Engineer: The target is a LysR substrate-binding domain-containing protein from Comamonadaceae.

Target sequence: MSLHLLHQLAQAQLPVNLFAGEEVDRLRVLQLAGHVRAVIPLPVRTLYGFDQPPATVQAVTPLGLRMIRRFPAANRQRAASAASPSQRRTLAF

Starting minibinder: GLIVDIEVKRDGMLIVTMRRKGSSRPLTALFFLRDLEKDIERMARNLRYLILRVMGKDFSDPLTESILETILKTIVRMVEEVRNQ

Modelled complex:
């Protein structure tokens, strides 16, 4: 659901690029609802149909933040993310 | 050279930050683990796009593919580690 994406974006350090077409569709819903500020490029015609270039999420709006407060995500997943270990690696080439 | 920072979070976010060595201008992408599980080939194409946007033609095609393979193997290992905690 688009609300779940909104919660994830509020936890991410913005701006970020978003590549998955399904997530870009959810981002478009959030943008239309005024919950995020984003740049969502138009689909590009290819020989095999259309391709969706990556979107850039610039910010969660004040309206988006109010939605998060009004409809909190399942605290288990968000609390687990904050308290659970994450894995970080740096690679150099 | 290329610097790649990878963060895998238990909530299903995968954050990949790439930058040219010596540059302060990173390119950050947010991926989701459920999308990796559904279509690893799409993830590979997206990561290749990031490498190319950051490094352009400075890397040969074989080097780019070798780096991509290393990044993907690292991501898979990191996902397994997060899930086993």
């Amino acid at each position: 659901m688009s609300l779940h994406l909104l919660h994830q974006l509020a936890q991410a350090q913005l701006p970020v690029n978003l590549f998955a077409g399904e997530e870009v569709d959810r981002l478009r819903v959030l943008q239309l609802a005024g919950h995020v500020r984003a740049v969502i490029p138009l689909p590009v015609r290819t020989l095999y149909g259309f391709d969706q270039p990556p979107a850039t999420v610039q910010a969660v709006t004040p309206l988006g933040l109010r939605m998060i407060r009004r409809f909190p995500a399942a605290n288990r997943q968000r609390a687990a993310s904050a308290a659970s270990p994450s894995q970080r690696r740096t690679l150099a080439f | 050279g290329l610097i790649v920072d990878i963060e895998v979070k238990r909530d299903g976010m995968l954050i990949v930050t790439m930058r040219r060595k010596g540059s302060s201008r990173p390119l950050t992408a947010l991926f989701f683990l459920r999308d990796l599980e559904k279509d690893i080939e799409r993830m590979a194409r997206n990561l290749r796009y990031l490498i190319l946007r950051v490094m352009g033609k400075d890397f040969s095609d074989p080097l780019t593919e070798s780096i991509l393979e290393t990044i993907l193997k690292t991501i898979v290992r990191m996902v397994e580690e997060v899930r086993n905690q």

None of these binders has been made or assayed, so all structures and binding effects are predictions.

What does L2M/D11E/T74A do to the binder?

Analyst: It is predicted to be harmless but no help, so the starting design stays. On the binder's first strand, M2 keeps the backbone hydrogen bond to target F93 but loses leucine's packing against it. Loop residue 11 leaves target Q77 and only grazes A79, while the small A74 in the third helix hardly reaches target R89 and L91. These contacts seem to weaken at little net cost.

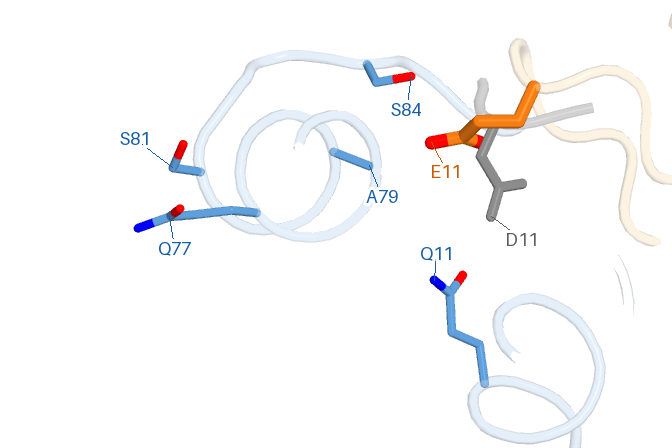
Binder mutation D11E, with the old side chain gray, the new one orange and target residues including Q77 and A79 blue. Throughout, dashed lines are the polar contacts of just the one model drawn; a bond that most other predictions lack is treated as absent in the text.

Engineer: What about T70R?

Analyst: The score is about level, and the mutation is not kept. In the binder's third helix, arginine rests against target F93 as threonine does. Binder D5 also gains packing with target T90, without evident benefit.

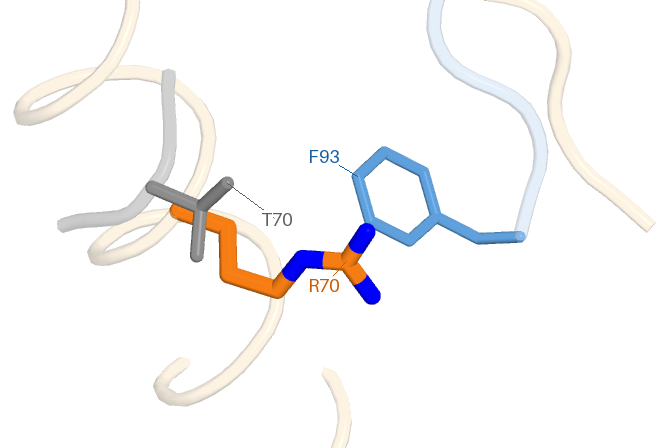
Binder mutation T70R beside target F93.

Engineer: How does F32K fare?

Analyst: This mutant is expected to be a stronger binder and becomes the best design so far. On the third strand, phenylalanine lies against target Q8, L18 and E23. Lysine keeps only the E23 contact but makes a salt bridge there, despite the target's positive R26 nearby. Binder R34 loses both its own bridge to E23 and its closeness to R26. A positive side chain at 32 probably suits the acidic E23 better than an aromatic ring does.

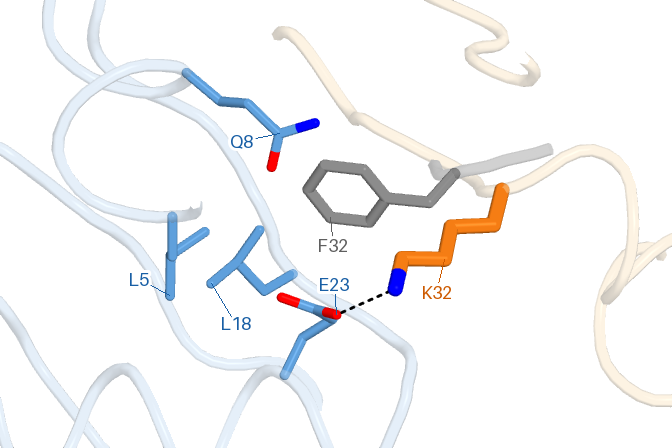
Binder mutation F32K with target L5, Q8, L18 and E23.

Engineer: With K32 in place, what comes of E7D/I40P?

Analyst: The pair is predicted to be harmful and is dropped. On the first strand, the shorter D7 still meets target R88 but loses the hydrogen bond and packing with S86. Binder M13 also parts from target Q8. Position 40 has no lasting target contact either way, though proline could disturb the binder's second helix. Either mutation may be responsible.

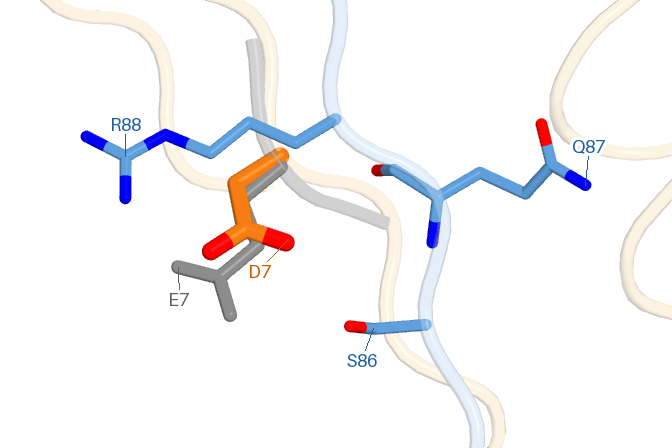
Binder mutation E7D with target S86, Q87 and R88.

Engineer: And I15L?

Analyst: It is predicted to be neutral, so I15 stays. Neither side chain at this second-strand position holds a contact with the target. Elsewhere, binder E81 gains a hydrogen bond to target Q87, while binder M13 loses touch with target Q8.

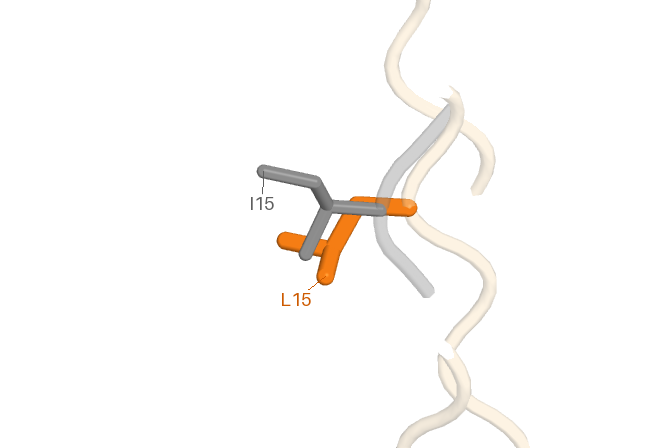
Binder mutation I15L, with no target residue near enough to show.

Engineer: How does R42K/E69D/V76R compare?

Analyst: It is inferior by the score and is set aside. In the second helix, R42 skims target A20 and G21, and lysine is similarly loose near target F19, G21, D51 and Q52. Positions 69 and 76, in the third helix, make no stable target contact before or after. The contacts do not explain the decline.

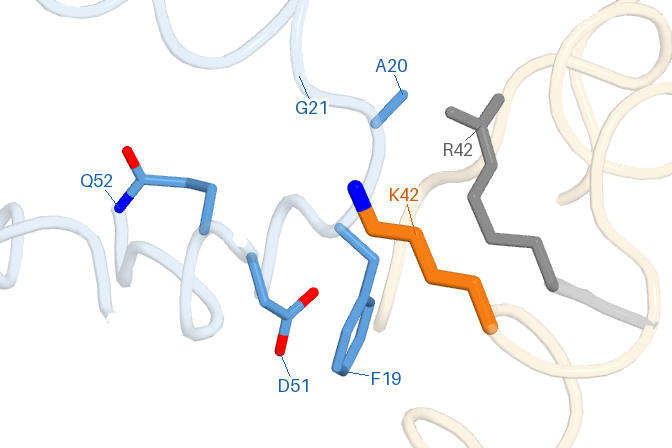
Binder mutation R42K with target F19, A20, G21, D51 and Q52.

Engineer: What happens with N46P/Y49W?

Analyst: Together they are predicted to be helpful, and both join K32 in the best design so far. These second-helix positions keep their partners: 46 sits against target F19, and 49 against target F19 and P54. Proline and the larger tryptophan ring may fit this nonpolar patch better, though their effects cannot be separated. Binder K32 also gains a hydrogen bond to target Q8 and is no longer close to R26.

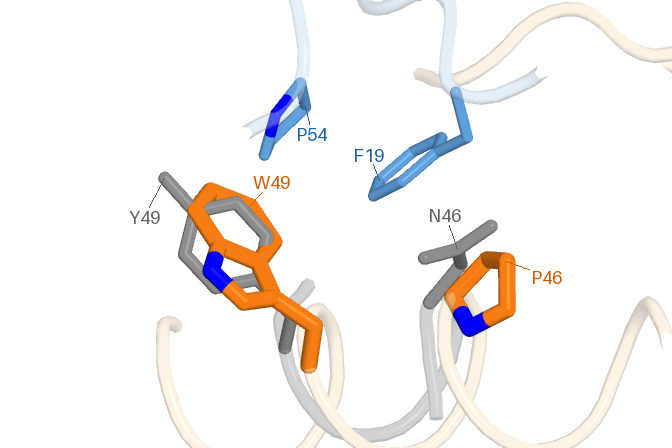
Binder mutations Y49W and N46P with target F19 and P54.

Engineer: From there, what does R10K/P46Q/W49Y give?

Analyst: A weaker binder is expected, so none of these is kept. Loop residue 10 shifts from target S84 to P85. Q46 stays against target F19 and adds a hydrogen bond to its backbone, but Y49 holds only F19, losing P54. Binder K9 and L30 lose their packing with target S86 and V16, respectively, and binder T28 loses a hydrogen bond to target N17. The new bond apparently cannot offset the losses.

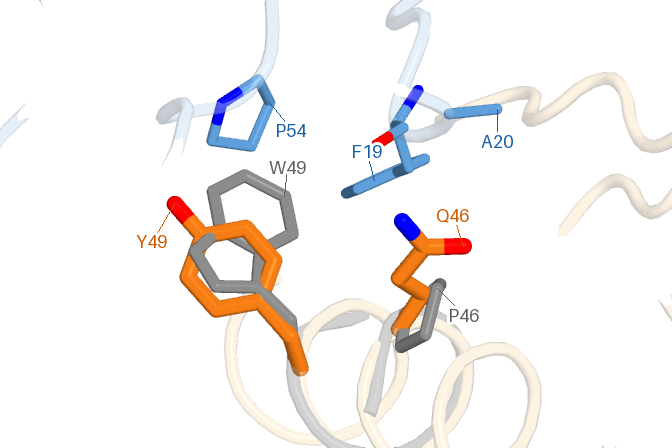
Binder mutations W49Y and P46Q with target F19, A20 and P54.

Engineer: What is the effect of V4Y?

Analyst: It is predicted to be harmful, and valine stays. Tyrosine preserves the first strand's backbone bond to target L91 and its contact with F93, and adds packing against L91. However, neighboring binder residues L2 and I3 lose their packing with target F93 and A92, and binder K32 loses its bond to target Q8. Despite added contacts at target Q87 and R88, the ring may be too bulky for this end of the paired strands.

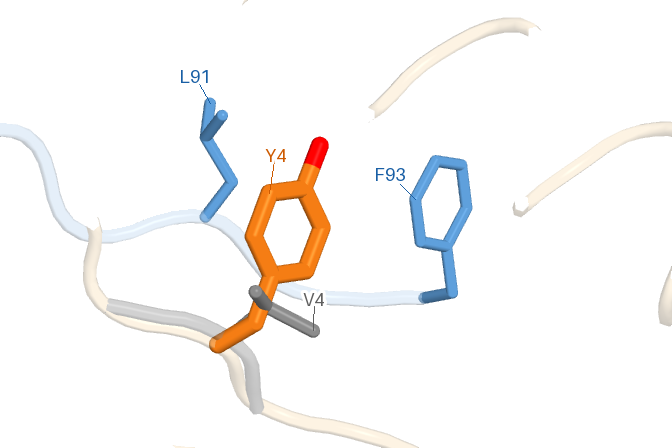
Binder mutation V4Y with target L91 and F93.

Engineer: And E7Q/R45F/P46A?

Analyst: That mutant is far inferior by the score and is discarded. Binder Q7 loses glutamate's hydrogen bond to target S86 and only brushes R88. In the second helix, R45 forms a salt bridge with target D51, whereas phenylalanine finds no steady partner. A46 still touches target F19. The lost polar interactions are a plausible cause, but no mutation is isolated here.

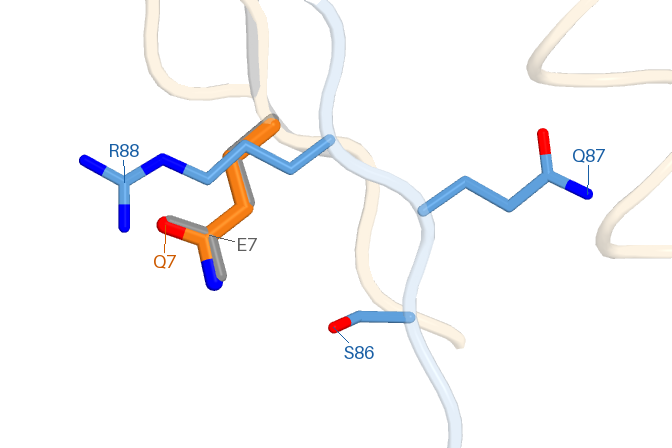
Binder mutation E7Q with target S86, Q87 and R88.

Engineer: What about V8M?

Analyst: Predicted binding is essentially unchanged, so V8 remains. Both residues bond to target Q87 through the first strand's backbone, which may explain the tolerance. Binder E7 gains a salt bridge with target R88, while binder K9 comes away from target S86.

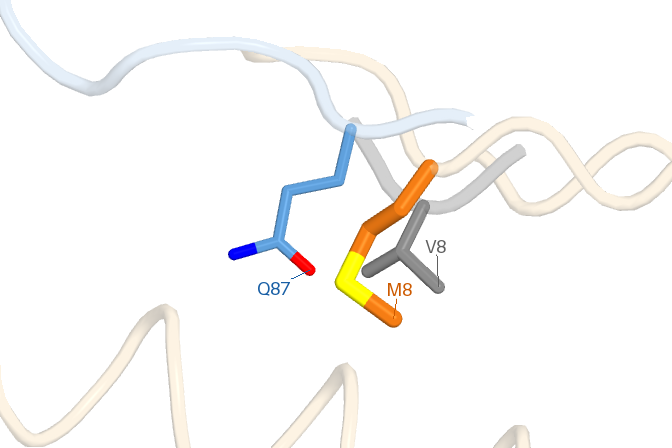
Binder mutation V8M beside target Q87.

Engineer: How does K32Y/A44K/W49Y turn out?

Analyst: It is expected to be a much weaker binder and is not carried forward. Y32 gives up the salt bridge to target E23 and the hydrogen bond to Q8, making only glancing contact. Second-helix position 44 stays off the target, and Y49 here retains both target F19 and P54. Binder L30 loses packing with target V16, and binder R77 approaches the like-charged target R89. Given the earlier gain from F32K alone, removing lysine probably contributes.

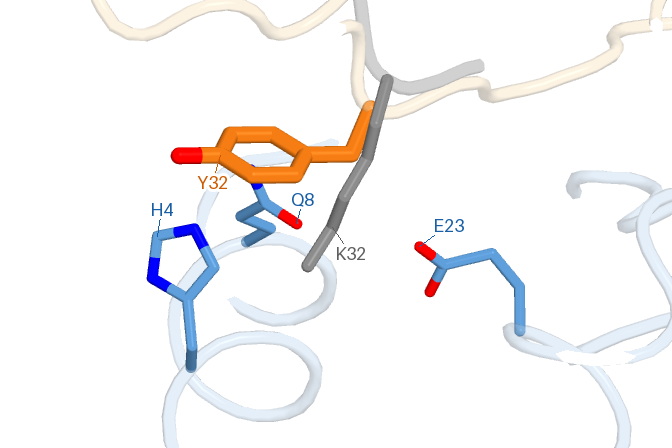
Binder mutation K32Y with target H4, Q8 and E23.

Engineer: What does L2Y/K32I/F59W do?

Analyst: By the score it is inferior, leaving the best design so far unchanged. I32 touches target Q8 and E23 but cannot make lysine's polar bonds. Target F93 also loses cover: binder Y2 keeps only the backbone bond, loop residue 59 loses its faint contact, and binder I71 no longer rests against it. Either site could account for the drop.

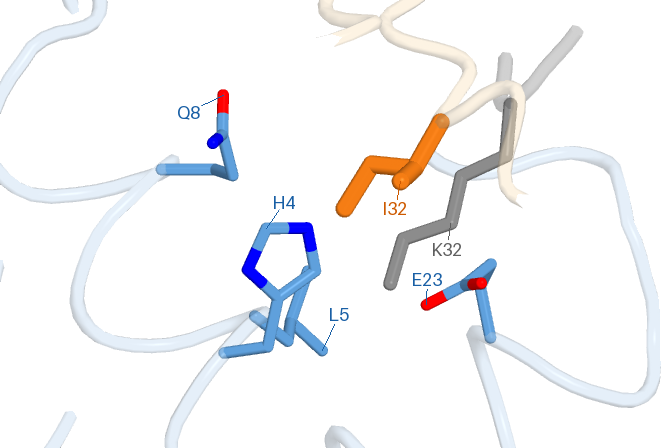
Binder mutation K32I with target H4, L5, Q8 and E23.

Engineer: And D11S/M13I/I15L?

Analyst: This mutant is superior by the score and becomes the best design so far. In the loop, D11 only grazes target R78, whereas serine hydrogen-bonds to target Q11. On the second strand, I13 keeps methionine's contact with target Q8, and L15 now reaches target A12. Binder K9 trades target S86 for a bond to the backbone of Q11. This closer fit seems to outweigh the like charges now nearby, binder K32 with target R26 and binder D35 with target E23. I15L alone is neutral in an earlier design, so any benefit from it probably depends on its surroundings.

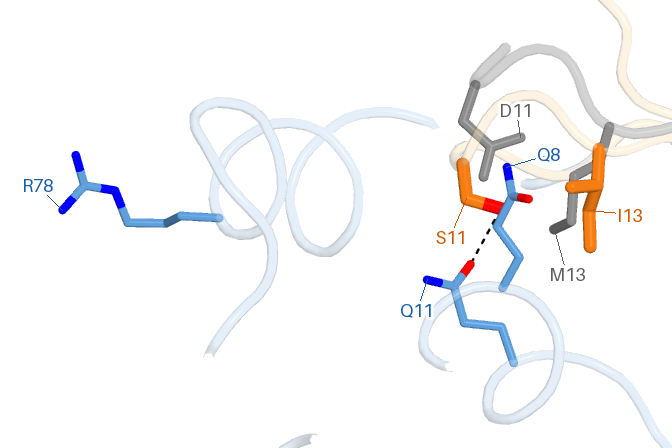
Binder mutations D11S and M13I with target Q8, Q11 and R78.

Engineer: On that design, what does T28V do?

Analyst: It is predicted to be very harmful, so threonine stays. Valine keeps this third-strand position's packing with target V16 and its backbone bonds to N17, so the local contacts offer no explanation. The losses lie elsewhere: binder S11 with target Q11, binder L15 with target A12, and binder L30 with target V16. Replacing a hydroxyl with a methyl may alter how the sheet sits on the target.

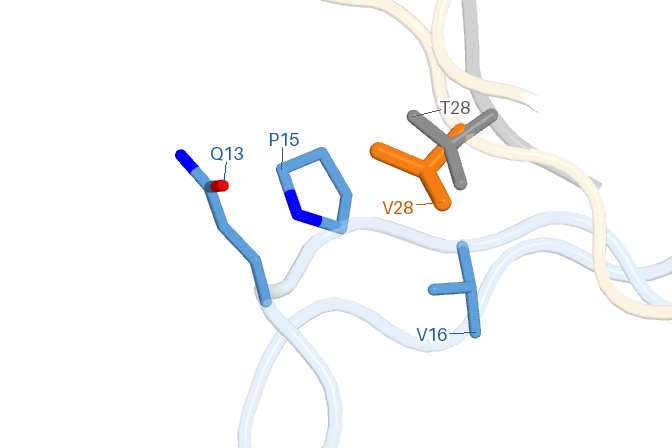
Binder mutation T28V with target Q13, P15 and V16.

Engineer: What about L14I/D58A/T70R?

Analyst: A far weaker binder is expected, and the mutations are dropped. Second-strand position 14 and loop position 58 have no steady target contact in either form, and R70 still lies against target F93. Yet binder K9 and S11 lose their bonds to target Q11, binder L15 leaves target A12, and binder R34 nears the positive target R26. Since T70R alone is neutral in the starting design, an indirect effect of the other mutations is plausible, though unproven.

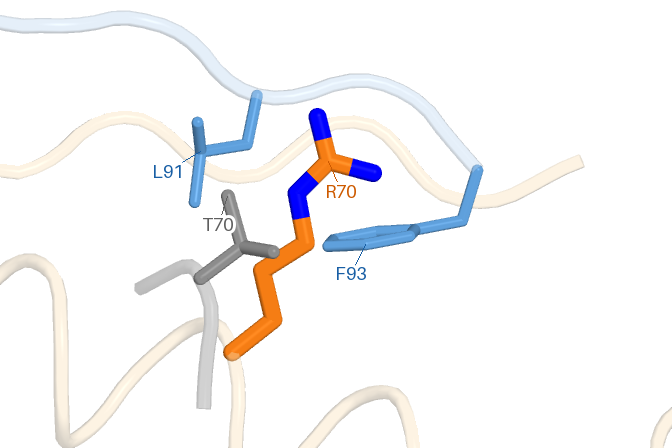
Binder mutation T70R with target L91 and F93.

Engineer: Which design is best overall?

Analyst: The one carrying D11S/M13I/I15L/F32K/N46P/Y49W. It is far superior to the start by the score, and its interface is predicted with moderate confidence.

Final sequence: GLIVDIEVKRSGILLVTMRRKGSSRPLTALFKLRDLEKDIERMARPLRWLILRVMGKDFSDPLTESILETILKTIVRMVEEVRNQ

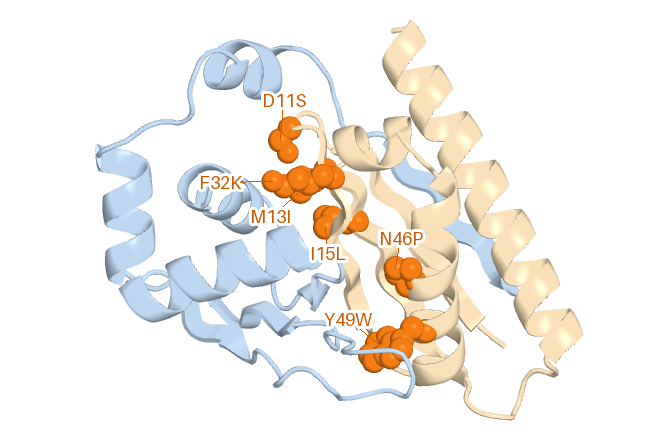
The final complex, with the target pale blue, the binder pale orange and side chains that differ from the start as orange spheres.

Engineer: What does this target want from a binder?

Analyst: The predictions favor backbone pairing at two sites: binder residues 2 to 8 along target Q87 to F93, and binder T28 and L30 with target N17. Mostly nonpolar side chains back these up. Binder L2, V4, I67, T70 and I71 surround target F93, while binder A29, F31, P46, W49 and L50 cover target F19.

Among polar positions, the clearest preference is lysine at binder 32, facing target E23 and Q8. The favored design also pairs binder E7 with target S86 and R88, and binder R45 with target D51. It sets a small polar S11 and aliphatic I13 and L15 against target Q11, Q8 and A12, respectively. Support for these residues, as for P46 and W49, comes from combined mutations.

The predictions argue against tyrosine at binder 4, valine at 28 and aromatic or aliphatic replacements for K32. They also favor caution away from the interface, since mutants that change residues with little target contact can still be expected to bind more weakly.